# Editing a minibinder against an N-acetyltransferase

The target was an N-acetyltransferase family protein from Sphingosinicellaceae: MADPAIIRDARADDDAGILAIVNDAILNTTAWYDHAPWTTEHVAEWRTAKLATGLPLIIADVANGVAGFGTFGPFRARQAYAGTAEHSVYISNTSRGHGYGRQLLEALIGLARTRGLHTLVGGVDSLNAGSLAFHRALGFEEAGRLREVGRKFDRWLTLVFMQKLL

The starting design was an 89-residue minibinder: GATLDDVAEAARRAVERAVARSPNPYTPELIERAVRRTYRAFQKVFQGAGSPQGNLASEYTLEEVEEAVTKIAEAIVRTFDREMDEAAQ

Folding the sequences together gives this model.
Amino acid sequence: MADPAIIRDARADDDAGILAIVNDAILNTTAWYDHAPWTTEHVAEWRTAKLATGLPLIIADVANGVAGFGTFGPFRARQAYAGTAEHSVYISNTSRGHGYGRQLLEALIGLARTRGLHTLVGGVDSLNAGSLAFHRALGFEEAGRLREVGRKFDRWLTLVFMQKLL
Amino acid sequence: GATLDDVAEAARRAVERAVARSPNPYTPELIERAVRRTYRAFQKVFQGAGSPQGNLASEYTLEEVEEAVTKIAEAIVRTFDREMDEAAQ
């Protein structure tokens, strides 16, 4: 049996676990369209700003620490977009396959509904079939596909937008 | 919409207000650190990956920037205050 997870708000003690997940995504995957690794200070600033402005940063807390995290923030800045948020869920390499991603995204959907948001949108790399299937299982549908808009590892990346109307 | 200079000015003003209410002494260097951290934190949350620098800020009104930056600055200064209080023990 997988370790049970507690889904809760992030706090300072989680920053090292969050950092490891973020930097693995940046350096080793196409799940994060960035090139430079973050520092501990960057994570602390990000978490502080998310919480101070009323945006969620939630943790899947397990016996060995942070199994994953989830968040959402502005989809676009302009006022007409205020009812739409962009979400992200990331799971530690060693914690995948235990349903933690589902628990995090279900919690984000609930938080989005409580805030009165109308739409969640998540960007998924087109070759990440697992993430696409995961989103579909939770009621998201492909809303758009931007071909060859990202570049990592000497190849062009296609970004798929998965959308859920709340 | 807000410019990058507007965000930087908002961050400084907000930090100065928060520092003025703090019981701890702040050197000019600590104030500058708090201002930089507030500015960067705003960028990471509100001007996320894929956005051109400055253009995403221009999509927010000055009032939206002031509100967000004020909350962030207060949180950053509280973090610095806790660190100073702990170091004094």

The site centred on a target helix running from acidic E41 and E45 to small A49, A52 and T53. Nearby lay an aromatic loop (W32, Y33, W38) and a basic one (R76, A77, R78). The binder approached with its second and third helices and the loop between them. All structures and effects on binding here came from a prediction model, not from measurement.

## 1. R40H/A41Y

On the binder's second helix, R40 formed salt bridges with target E41 and E45, and A41 rested against E45. With R40H/A41Y, predicted binding weakened sharply. No reliable pose emerged. Lost charge or crowding by tyrosine could each have been responsible.

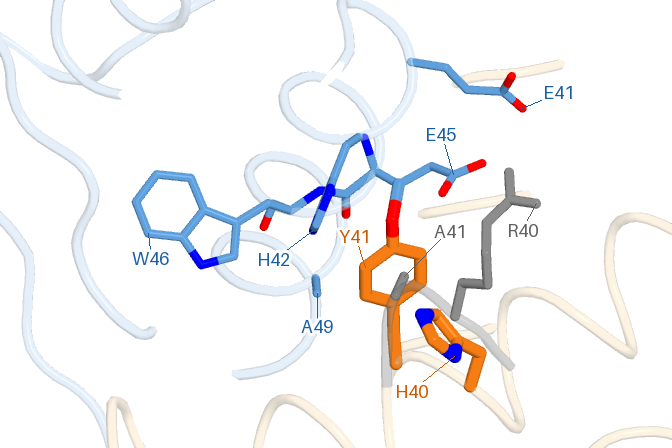
R40H/A41Y near target E41 and E45, with old side chains gray, new ones orange and target residues blue. Only one of the repeated predictions is pictured each time, with dashes for its possible hydrogen bonds; the text follows the consensus of the predictions, so the two can differ.

## 2. I76F

I76, on the binder's third helix, only grazed target T48. The predicted verdict on I76F was a gain, making it the current lead. Phenylalanine lay against target E45 and T48, probably because its ring spanned a gap that isoleucine could not.

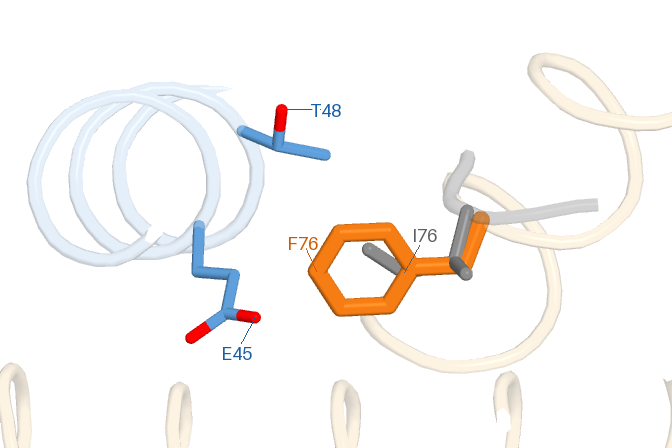
I76F beside target E45 and T48.

## 3. R37E/K44Y/E64L

Binder R37 paired with target E41 and E45, K44 lay against target W38, H42 and W46, and E64 brushed target A77 and Q79. The computed consequence of R37E/K44Y/E64L was far worse binding. The model found no convincing placement. Putting glutamate beside two target glutamates was a plausible cause, though not an isolated one.

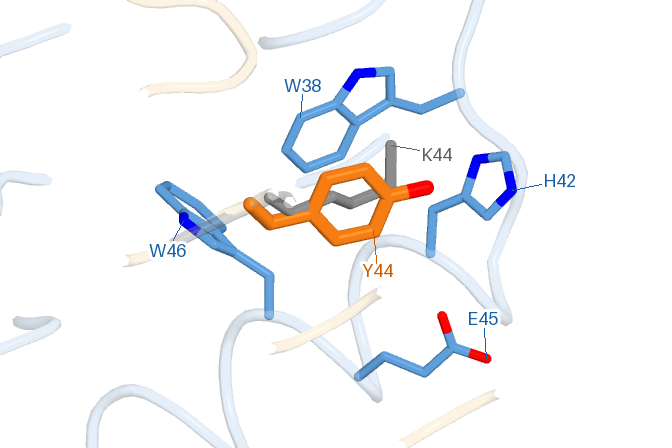
K44Y among target W38, H42, E45 and W46.

## 4. V45I/P52Y/K71L

Binder V45 touched target A49 and K50, loop residue P52 skimmed a patch including target Y33 and L159, and K71 met target A52 and T53. This mutant was predicted to roughly keep the current lead's affinity and was not adopted. I45 preserved valine's contacts, Y52 found no steady partner, and L71 held only T53. Binder S51 lost its hydrogen bond to target E86.

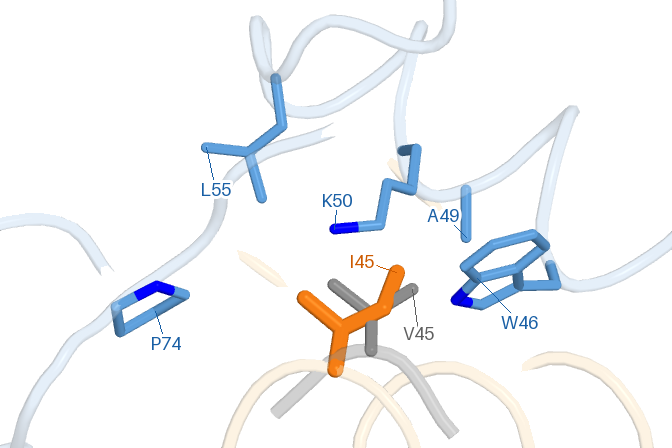
V45I beside target W46, A49 and K50.

## 5. Y60W/I72S

Binder Y60 leaned on target A77, and I72 covered target A49 and T53. With Y60W/I72S, modelled binding fell steeply, leaving no trustworthy pose. Serine may have removed needed hydrophobic packing, or tryptophan may have been too large.

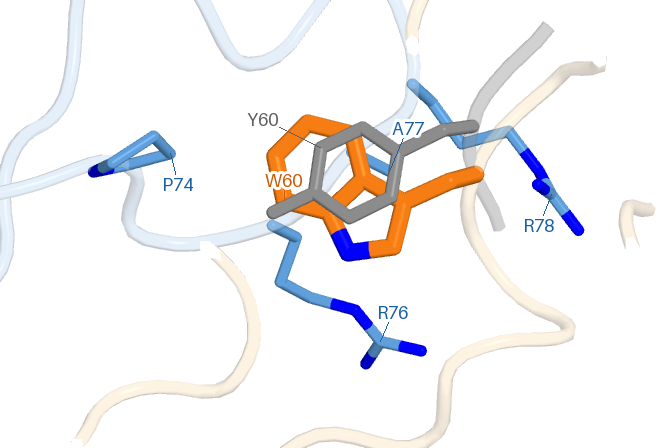
Y60W near target R76, A77 and R78.

## 6. F46Y

F46, on the binder's second helix, sat against target T53 and P74. The computed verdict on F46Y was a loss. Tyrosine touched the same residues, so the contacts did not explain it; perhaps its hydroxyl was costly to bury.

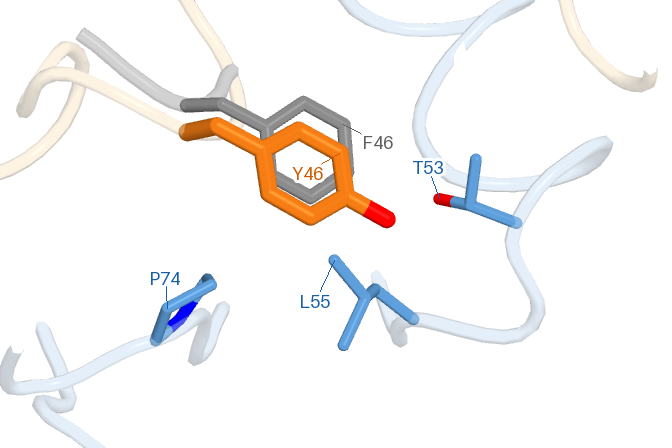
F46Y beside target T53, L55 and P74.

## 7. K44L/D59 position: K44L/E59D

Binder K44 lay among target W38, H42 and W46, while loop residue E59 formed a salt bridge with target R76. For K44L/E59D, the predicted result was better binding, and both edits joined I76F in the current lead.

L44 kept the aromatic neighbours, which plausibly preferred an uncharged side chain. The shorter D59 paired with target R78 and touched A77. Binder A49, G50 and P52 gained contacts with target W38, D34 and Y33 respectively, although binder R37 lost its bridge to E41. Neither edit could be credited alone.

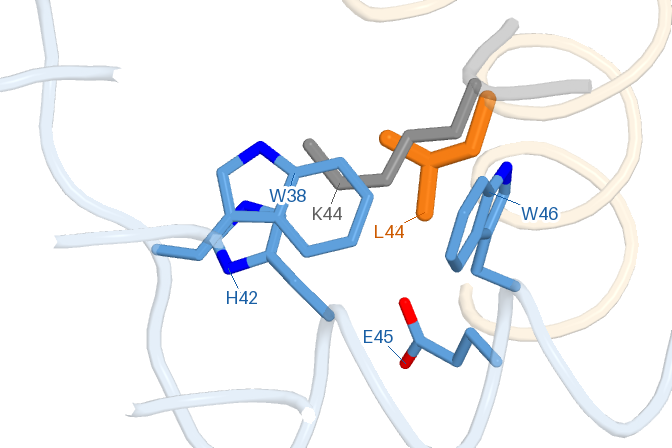
K44L among target W38, H42 and W46.

## 8. R40K/G50E/S51H

Binder R40 bridged target E41 and E45. In the binder's loop, G50 made backbone hydrogen bonds to target Y33 and D34, and S51 bonded to target E86. This mutant was expected to lose affinity. E50 gained contacts, including a salt bridge to target K50, but K40 lost both bridges and H51 merely touched E86. The new interactions apparently did not repay the lost bridges and hydrogen bonds.

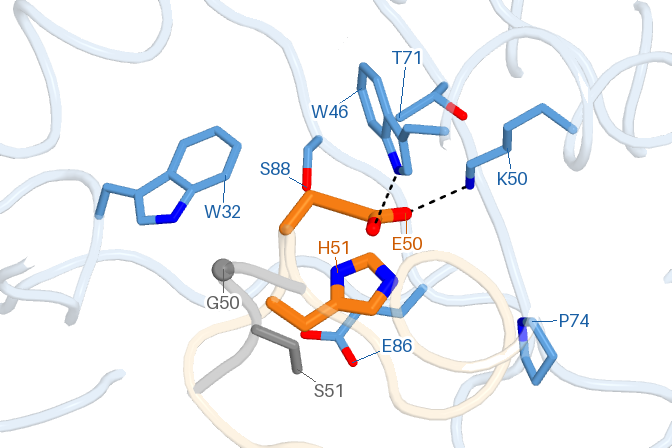
G50E/S51H near target W32, W46, K50 and E86.

## 9. G50F/S51K

Binder G50 and S51 tied the loop to target Y33, D34 and E86. With G50F/S51K, predicted binding held about steady, and the current lead stayed. Neither new residue made a lasting contact, suggesting that those hydrogen bonds were dispensable here.

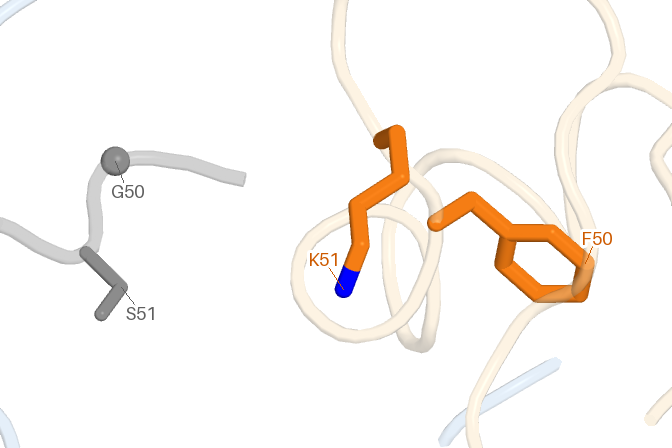
G50F/S51K, with the old binder laid onto the new pose and no target residue close enough to draw.

## 10. A75R

A75, on the binder's third helix, lightly touched target T48 and A52. The modelled verdict on A75R was a large loss. Arginine packed against both residues, so the contacts gave no clear explanation. A bulky charge with no acidic partner may have suited this spot poorly.

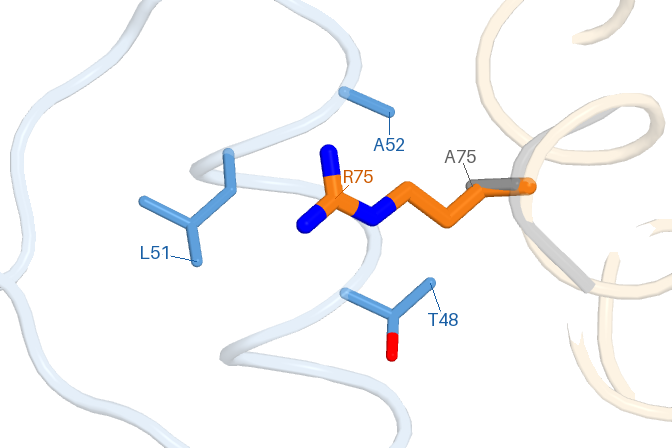
A75R beside target T48, L51 and A52.

## 11. V45P/D59S/Y60L

Binder V45 nestled against target W46, A49 and K50. D59 and Y60 touched target A77, with D59 also bridging to R78. The predicted consequence of V45P/D59S/Y60L was much weaker binding. No dependable pose remained. Proline could have distorted the second helix, and serine removed a paired charge.

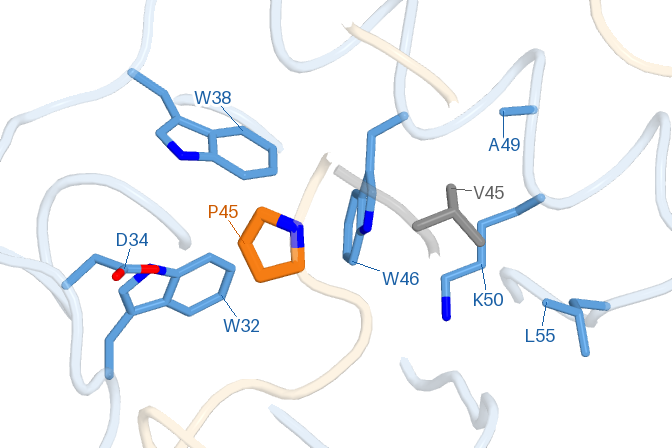
V45P laid onto the earlier design's pose, near target W46, A49 and K50.

## 12. R40H/A49E/D59P

Binder R40 paired with target E41 and E45, binder A49 touched target W38, and D59 paired with target R78. This mutant was predicted to lose affinity. E49 formed a salt bridge with target K50, but H40 only grazed E45, and P59 met A77 and R78 without a charge. The established bridges were probably worth more than the new one.

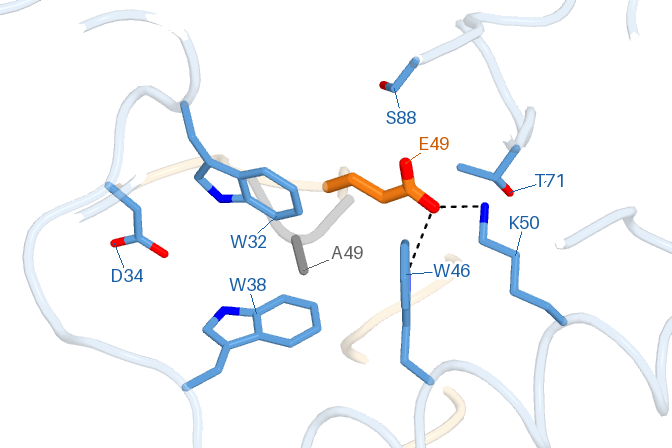
Binder edit A49E near target W38, W46 and K50.

## 13. T61H/E64Y/K71L

Binder T61 and E64 brushed target Q79, while K71 lay across target A52 and T53. With T61H/E64Y/K71L, computed binding hardly moved, and the edits were dropped. H61 and Y64 had no steady partners. L71 kept lysine's contacts, suggesting that this position used the hydrocarbon chain more than the charge.

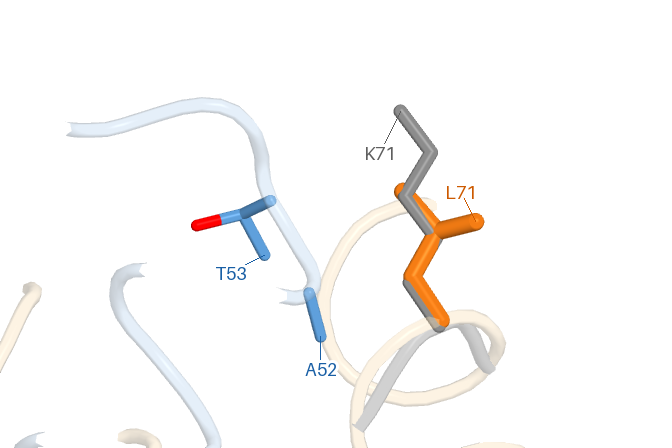
K71L beside target A52 and T53.

## 14. G50I/K71P

Binder G50 bonded through its backbone to target Y33 and D34, and K71 touched target A52 and T53. The predicted verdict on G50I/K71P was a loss. I50 settled against target W32 and W46 instead, while P71 retained only A52. Since mutants with leucine at 71 had been tolerated, helix strain from proline was a reasonable suspect.

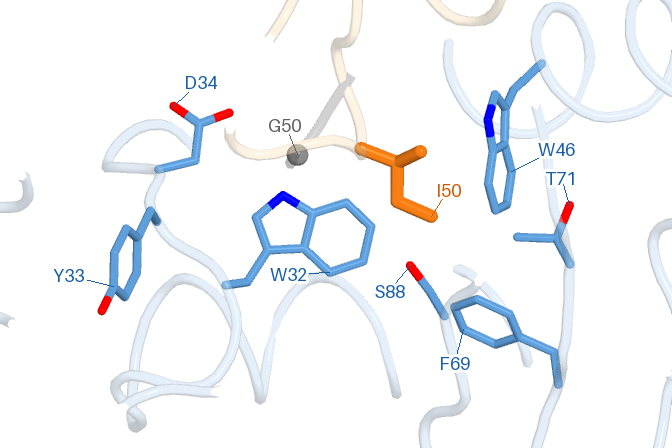
G50I near target W32, Y33, D34 and W46.

## 15. R37Y/R40N/G50D

Binder R37 and R40 both paired with target E45, R40 also reached E41, and G50 bonded to target Y33 and D34. For R37Y/R40N/G50D, the modelled result was far worse binding. Y37 still touched E45 and N40 scarcely did, while D50 met target W32, W46 and S88. Stripping both positive charges from opposite the acidic patch likely hurt.

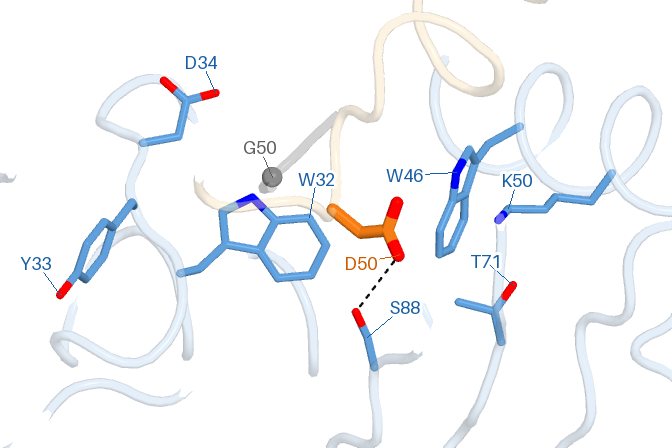
G50D near target W32, W46 and S88.

## 16. T3S/A41G/T79I

Binder T3 and T79 had no steady target contact, and A41 rested on target E45. This mutant was predicted to gain affinity and became the current lead. S3 made no lasting contact, G41 skimmed target E45 and A49, and I79 packed against target T48. Extending the third helix's hydrophobic face was a plausible reason, though no edit was tested alone.

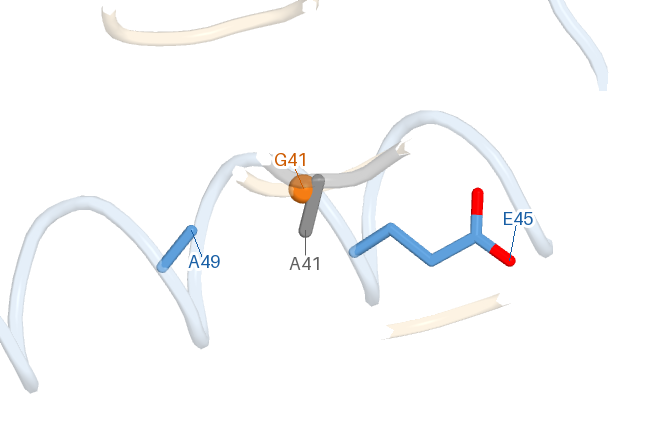
A41G beside target E45 and A49.

## 17. Q53I

Q53, in the binder's loop, loosely touched target F75, R76, E86 and F161. With Q53I, predicted binding stayed about level, and the edit was not kept. Isoleucine rested on F161, perhaps trading several light contacts for a firmer one.

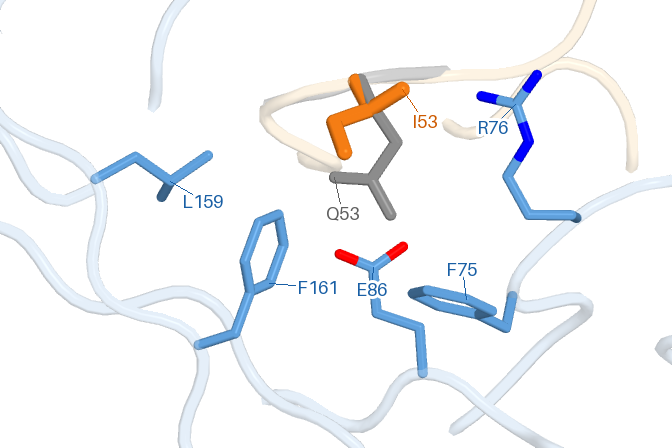
Q53I near target F75, E86 and F161.

## The final design and its lessons

The best design was mutant 16, carrying T3S/A41G/K44L/E59D/I76F/T79I, and it was predicted to bind far better than the start.

Its sequence was: GASLDDVAEAARRAVERAVARSPNPYTPELIERAVRRTYRGFQLVFQGAGSPQGNLASDYTLEEVEEAVTKIAEAFVRIFDREMDEAAQ

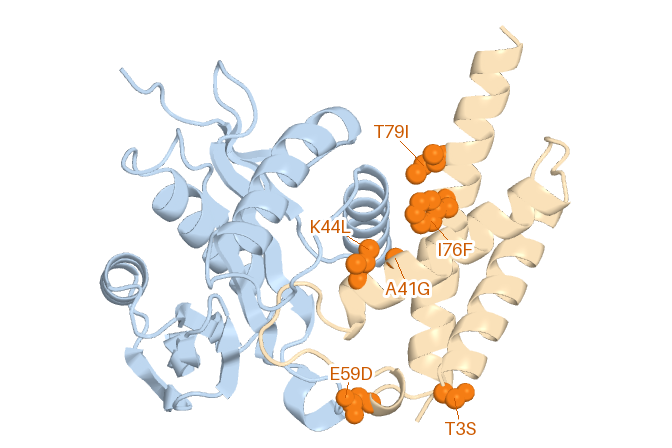
The final complex, with the target pale blue, the binder pale orange and side chains that differ from the start as orange spheres.

The predictions favored arginines at binder positions 37 and 40, facing target E45. Every mutant replacing either fared worse, though always alongside other edits. They also favored hydrophobic packing along the target helix: binder L44 against target W38, H42 and W46, binder V45, F46 and I72 over target A49 and T53, and binder F76 and I79 on target T48. In the binder's loop, the preferred design paired D59 with target R78 and laid Y60 on A77.

They disfavored a hydroxyl on binder F46 and arginine at 75, and mutants with helical prolines or serine at 72 also lost ground. No mutant replacing binder G50 improved predicted binding, even when the new side chain made additional contacts.